Side-chain replacements in a minibinder against a TIGR01244 family sulfur transferase

The target, a TIGR01244 family sulfur transferase from Kordiimonadales: MTDFRQVTDLISVAPQISEEDIDRAAADGVKLIICNRPDGEEAGQPPLAELKAHAAAKGIPLVLIPIASGQFTLDAVQQMAASLKEADGEKVLAYCRSGTRSCVLWAMAEAYTKGLSTDELIERGAVAGYDLAPMAAMFENLRAMEA

The starting minibinder, 71 residues long: SEAEERRIKEARLAEHRRILAEMSMKLAAYEKELEEGGGNLNKAQSDKLFVHKMNFLTSQIEVKRAEQALQ

The site has a largely hydrophobic stretch, formed by target F72, L74, M108, M135, M138, L142 and M145. Beside it lie the target loop from S69 to F72 and a polar patch around target R97, S98, T100 and R101. Binder helix 2 runs along this surface, while helix 1 reaches target G70 and R97.

Every structure and outcome here is computed, and none rests on a binding measurement. Target residues are always marked as such, and all other residues belong to the binder.

1. Problem: What does M54->Y, in helix 2, do to the starting design?

Solution: It is predicted to weaken binding greatly. M54 nestles among target F72, M108 and M138, whereas the tyrosine design cannot be placed reliably on the target. A rigid ring with a hydroxyl probably suits this hydrophobic spot less well than flexible methionine.

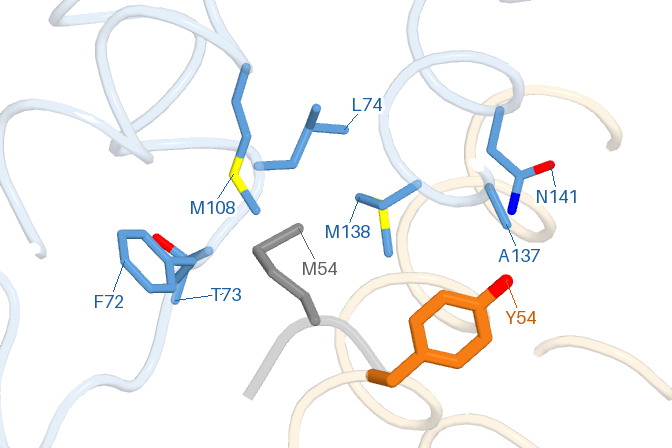
M54->Y near target F72, M108 and M138, with the old side chain gray, the new one orange and target residues blue. Here and below, any dashes link polar atoms that lie close in one sampled model; the text goes by what most predictions agree on, which may be fewer bonds.

2. Problem: How do K53->Q and N55->D, both in helix 2, fare together?

Solution: The design ranks far worse than the start, and its position is uncertain. K53 only grazes target M138, but N55 hydrogen-bonds to the backbone of target Q71 and F72. Aspartate lacks the hydrogen-bond donor of the amide, a plausible cause, although the two replacements are not separated.

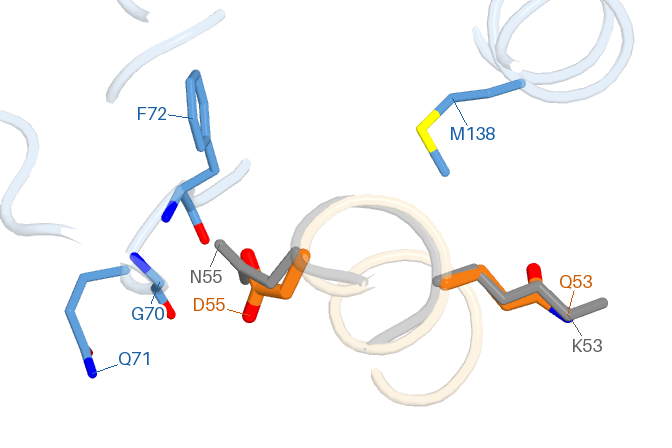
K53->Q and N55->D, laid onto the earlier pose, with target G70, Q71, F72 and M138.

3. Problem: What follows from R65->L, toward the end of helix 2?

Solution: This is a far poorer predicted binder than the start, with no dependable binding arrangement. R65 rests against target Y130 and hydrogen-bonds to the backbone of target G129, though it lies near the like charge of target R5. Leucine removes that repulsion but cannot hydrogen-bond, which suggests that the position needs a polar group.

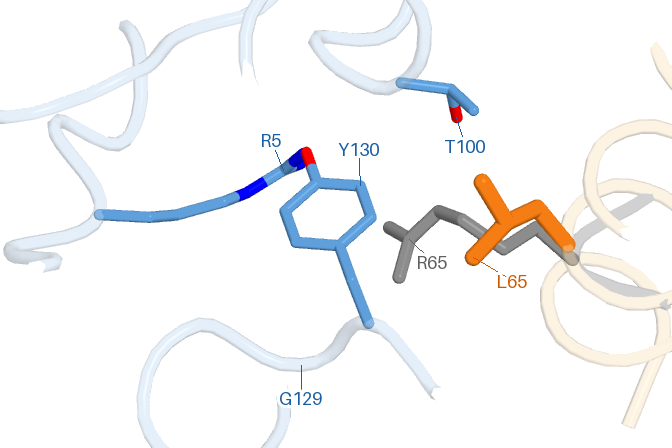
R65->L, laid onto the earlier pose, with target R5, T100, G129 and Y130.

4. Problem: What happens with E15->Q and I19->V in helix 1?

Solution: The modelled interface deteriorates sharply from the start. E15 has no steady target contact, and I19 merely brushes target S69 and G70. The new design has no trustworthy placement, and such slight contacts do not explain why.

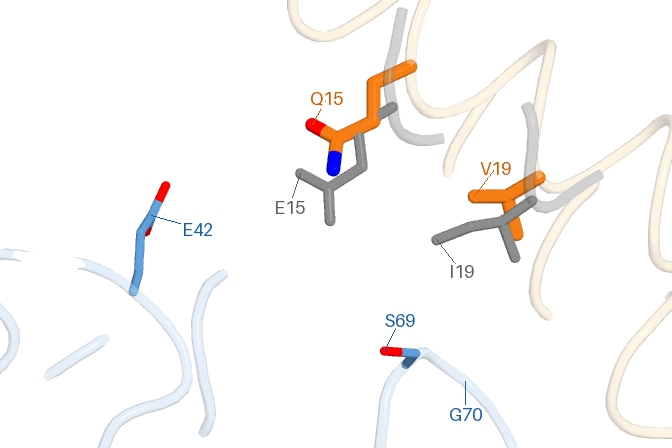
E15->Q and I19->V near target E42, S69 and G70.

5. Problem: How does F50->Y, in helix 2, affect the complex?

Solution: It is predicted to destabilize the starting complex severely, leaving its geometry unresolved. F50 lies against target L74, M138, N141, L142 and M145. Tyrosine adds only a hydroxyl, which may be costly to bury among mostly nonpolar neighbours.

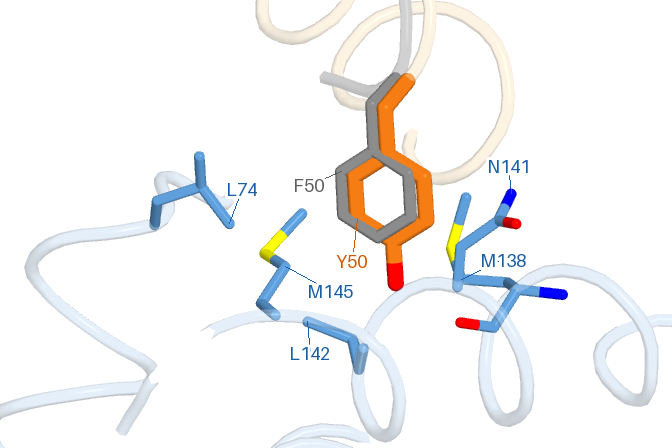
F50->Y, laid onto the earlier pose, with target L74, M138, N141, L142 and M145.

6. Problem: What comes of pairing F50->I with E62->R in helix 2?

Solution: The pair ranks far worse than the start and yields no reliable pose. Isoleucine keeps position 50 hydrophobic but makes it smaller. E62 accepts hydrogen bonds from target S98 and T100, a role for which arginine is poorly equipped. Either replacement could contribute.

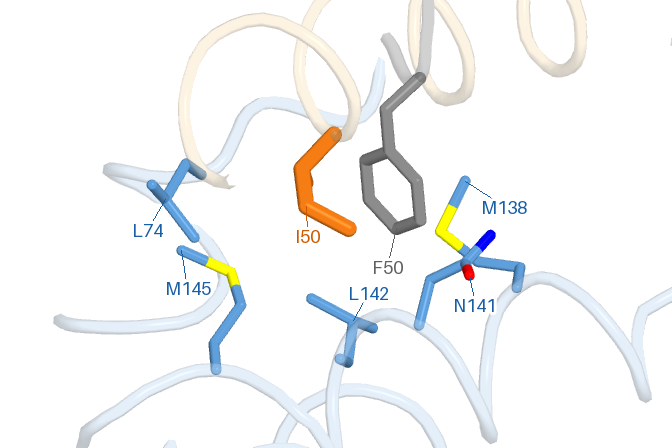
F50->I near target L74, M138, N141, L142 and M145.

7. Problem: How do the helix 2 neighbours I61->H and E62->T compare with the start?

Solution: Predicted binding is much weaker, and the new contacts are uncertain. I61 sits against target T100, L132 and M135, where histidine may be too polar. Threonine may also be too short to reach target S98 and T100 as E62 does.

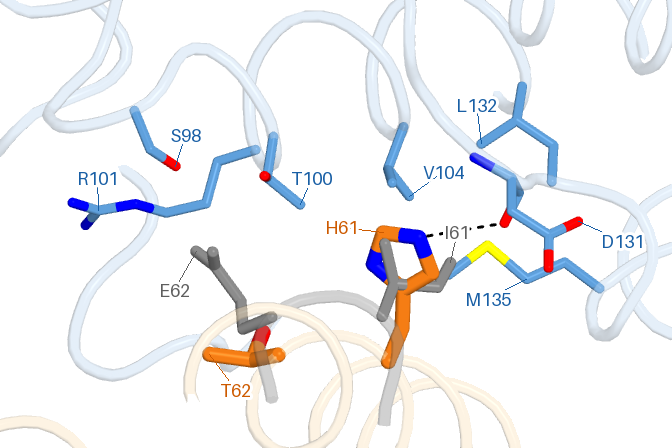
I61->H and E62->T near target S98, T100, L132 and M135.

8. Problem: What is the effect of E62->D with R65->L?

Solution: The design is a far poorer predicted binder than the start and finds no clear seat on the target. Aspartate keeps the charge facing target S98 and T100 but shortens its reach. Since R65->L alone already ranks far worse, the pair says little about aspartate itself.

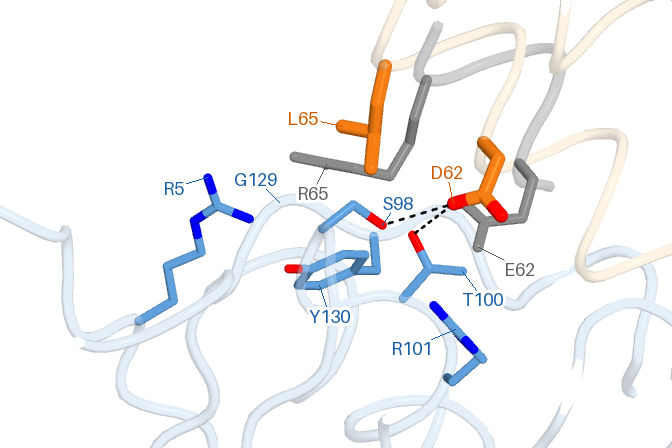
E62->D and R65->L near target R5, S98, T100, G129 and Y130.

9. Problem: Where does a design with F50->I and N55->R rank?

Solution: It ranks far worse than the start, without a settled orientation. Isoleucine offers less surface to the patch around target M138, and arginine is probably too long to copy the bonds from N55 to the backbone of target Q71 and F72. Their shares of the loss are unknown.

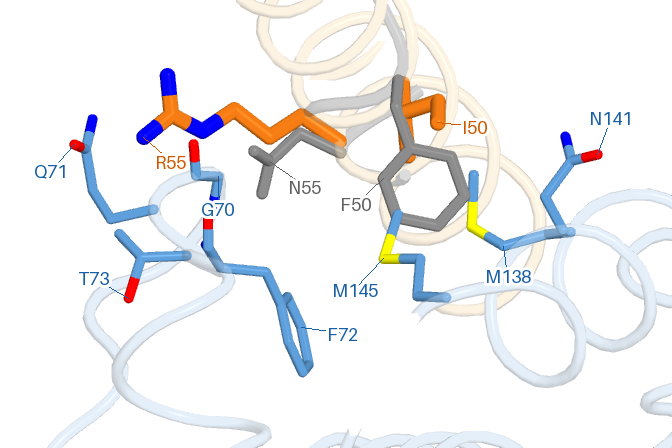
F50->I and N55->R, laid onto the earlier pose, with target Q71, F72, M138 and M145.

10. Problem: What do M23->R in helix 1 and F50->L in helix 2 do together?

Solution: They are predicted to destabilize the starting complex greatly, and no dependable model emerges. M23 leans on target G70, so arginine would bring a charge up to that loop, while leucine would reshape the contact with target L74, M138 and L142. Neither effect is isolated.

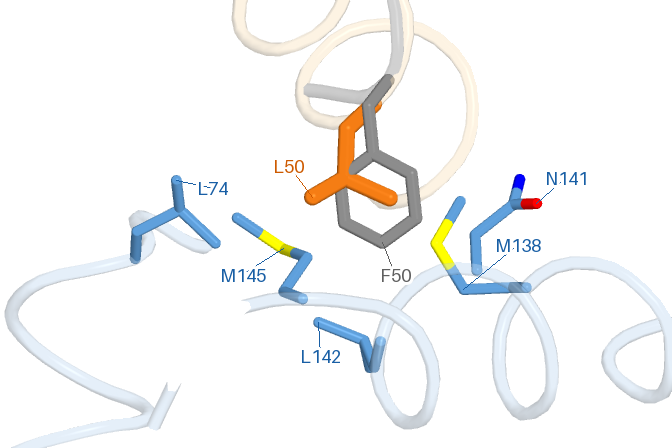
F50->L near target L74, M138, N141, L142 and M145.

11. Problem: How does the interface respond to N55->L and E62->Q?

Solution: The modelled interface deteriorates badly from the start, and the binder's placement becomes doubtful. Leucine is about the size of asparagine but cannot make its bonds to the backbone of target Q71 and F72. Glutamine can still hydrogen-bond, yet without a charge it may hold target S98 and T100 less well.

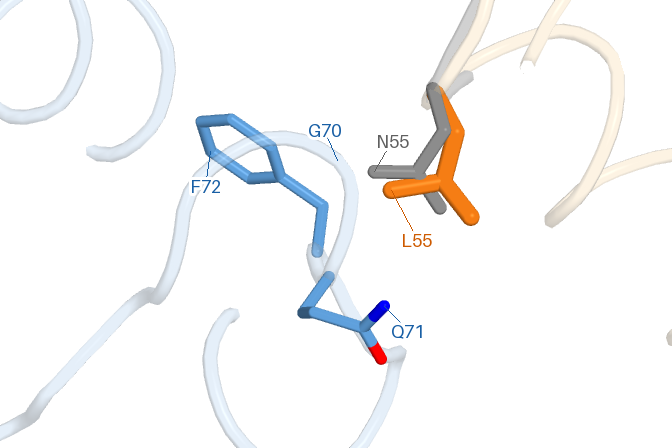
N55->L, laid onto the earlier pose, with target G70, Q71 and F72.

12. Problem: What results from F50->I combined with K53->V?

Solution: The combination ranks far worse, so the start remains the best design so far. F50 and, marginally, K53 touch target M138, and the new contacts cannot be assigned. Both new side chains branch next to the backbone, which might strain the helix, but the cause is unclear.

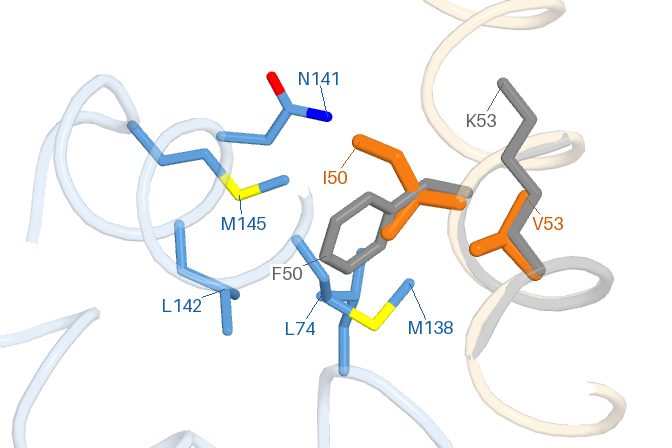
F50->I and K53->V, laid onto the earlier pose, with target L74, M138, L142 and M145.

13. Problem: What does E62->V do on its own?

Solution: It is predicted to weaken binding relative to the start. Valine still touches target T100 but gives up the hydrogen bonds to target S98 and T100, and R65 loses its bond to the backbone of target G129. New packing of I61 on target V104 and K64 on target D131 apparently cannot compensate, suggesting that this patch needs a hydrogen-bonding partner.

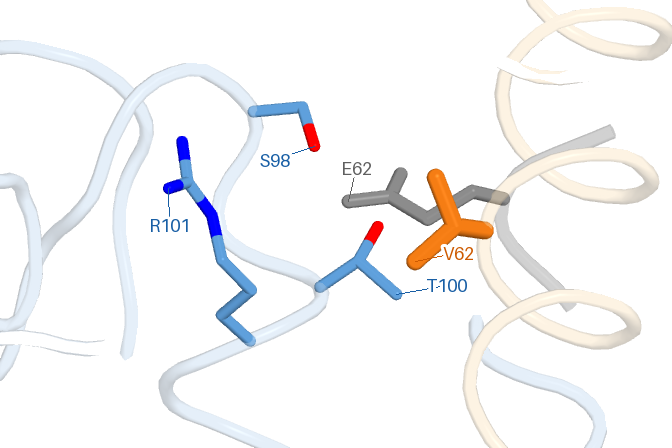
E62->V near target S98, T100 and R101.

14. Problem: How does R12->W in helix 1 fare alongside F50->I?

Solution: The design ranks better than the start and becomes the best design so far. W12 keeps the contact with target R97, giving up a salt bridge to target E42 but removing a positive charge close to target R97. I50 retains target M138, N141 and M145, while V51 and M54 take up target L74, and M54 also reaches target L142. H16 loses its bond to target R97, and L57 its contact with target M138. Because F50->I ranks far worse in its other pairings, relief of repulsion at position 12 is a plausible reason, though neither replacement is tested alone.

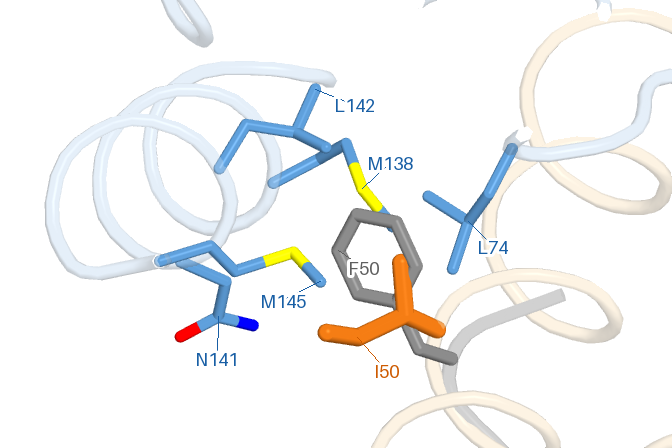
F50->I among target L74, M138, N141, L142 and M145.

15. Problem: With W12 and I50 in place, what follows from M25->A in helix 1 and D47->R in helix 2?

Solution: The pair is predicted to strengthen binding, and both are carried forward. Position 25 has no steady target contact before or after. R47 keeps the contact with target L74 and extends to target M145, while K43 gains a salt bridge to target E146. A long, positive side chain probably suits this acidic neighbourhood better than aspartate, though helix-favoring alanine could also help.

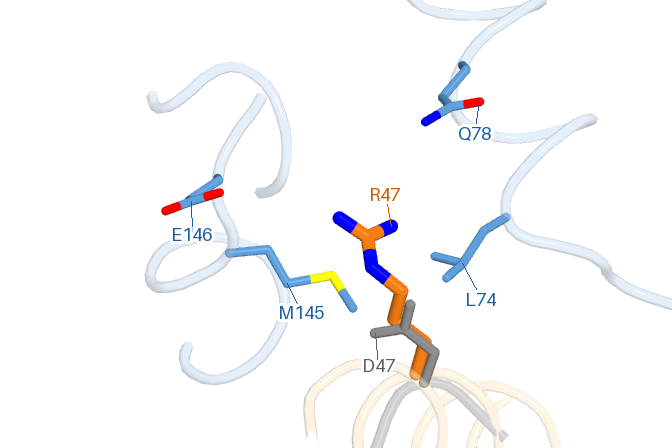
D47->R near target L74, Q78, M145 and E146.

16. Problem: What do W12->D and N55->H do to the best design so far?

Solution: They make it a far poorer predicted binder and are set aside. D12 forms a salt bridge with target R97. H55 keeps the backbone bond to target F72 but loses the one to target Q71, along with the contact with target G70. I19 and M23 leave target S69 and G70, and K43 loses its salt bridge. The bulkier histidine may disturb the fit along the loop, although losing tryptophan could matter too.

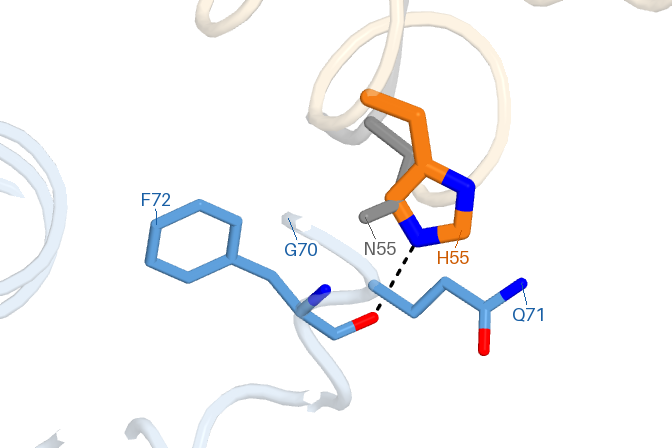
N55->H near target G70, Q71 and F72.

17. Problem: What happens with V51->L and N55->E, a turn apart in helix 2?

Solution: The modelled interface deteriorates greatly, leaving the best design so far unchanged. The binder shifts: L51 meets target Q71 in place of target L74, and E55 bonds to target S69 in place of the loop backbone. E15 gains a salt bridge to target R97, but W12, I19 and M23 lose their former partners. Glutamate, longer and lacking a donor, probably cannot anchor the loop as asparagine does, though V51->L may share the blame.

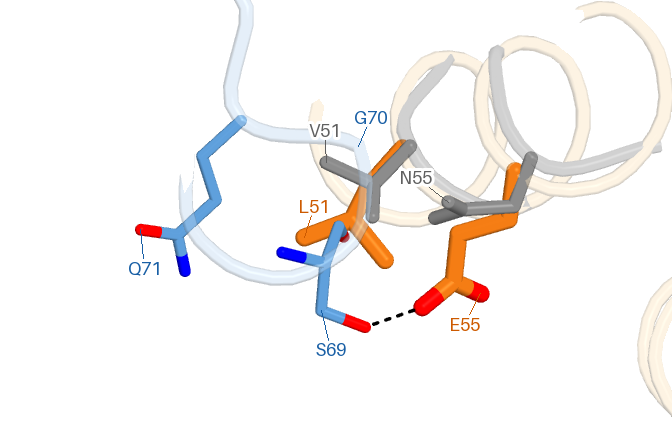
V51->L and N55->E, with the old binder laid onto the new pose, beside target S69, G70 and Q71.

18. Problem: How does T58->S, in helix 2, compare with the best design so far?

Solution: Predicted binding is essentially unchanged, and threonine stays. Serine touches target F72 just as threonine does, although M54 loses contact with target L142. The extra methyl group seems to contribute little.

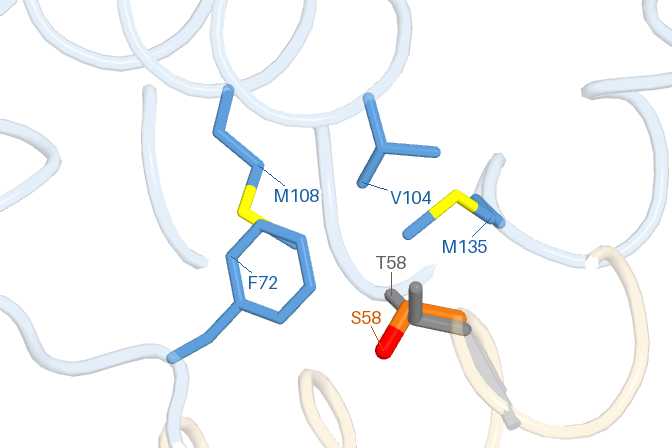
T58->S near target F72, V104, M108 and M135.

19. Problem: What does the charge reversal R65->E do?

Solution: It is predicted to stabilize the complex relative to the best design so far, and it is kept. R65 bonds to target T100 and the backbone of target G129 and touches target Y130, but sits near target R5. E65 instead bonds to target S98 and T100. E62 gives up those partners for target S69 and R101, W12 gains target E42, and I61 leaves target T100. The gain probably comes from removing repulsion while retaining hydrogen bonding, which leucine at this position cannot do.

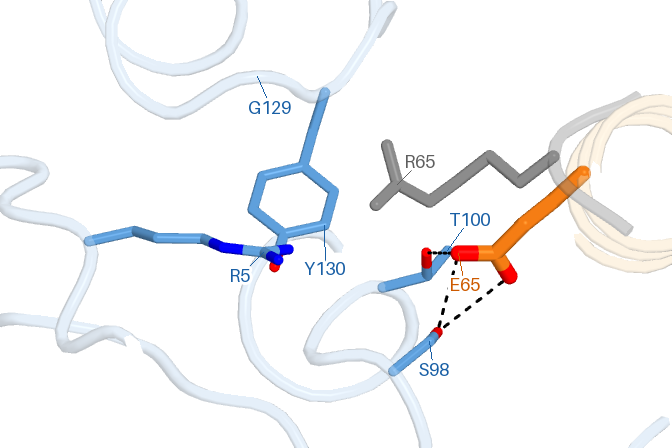
R65->E near target R5, S98, T100, G129 and Y130.

Design 19 is the best overall. It carries R12->W, M25->A, D47->R, F50->I and R65->E, ranks far better than the start, and has a confidently predicted interface.

Its sequence: SEAEERRIKEAWLAEHRRILAEMSAKLAAYEKELEEGGGNLNKAQSRKLIVHKMNFLTSQIEVKEAEQALQ

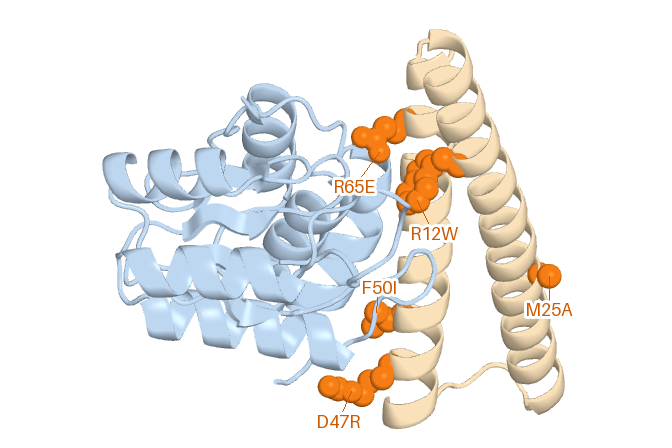
The whole final complex, with the target pale blue, the binder pale orange and side chains that differ from the start as orange spheres.

Against this target, the predictions favor a helix with a nonpolar face. I50, V51, M54, L57 and I61 cover target F72, L74, L142 and the surrounding methionines, with flexible M54 at the centre and either threonine or serine at 58. They also favor asparagine at 55, bonded to the backbone of target Q71 and F72. Every design that replaces it ranks far worse, though each carries a second replacement. H16, I19 and M23 support the same loop at target S69 and G70.

Around this core, the predictions favor charges that complement the target. Glutamates at 62 and 65 serve target S69, S98, T100 and R101, with a salt bridge from E62 to the last of these. On the evidence of paired replacements, uncharged tryptophan suits position 12 beside target R97, and arginine suits position 47 near target E146. The predictions argue against tyrosine at 50 or 54, purely hydrophobic side chains at 62 or 65, and positive charge close to target R5 or, less certainly, target R97.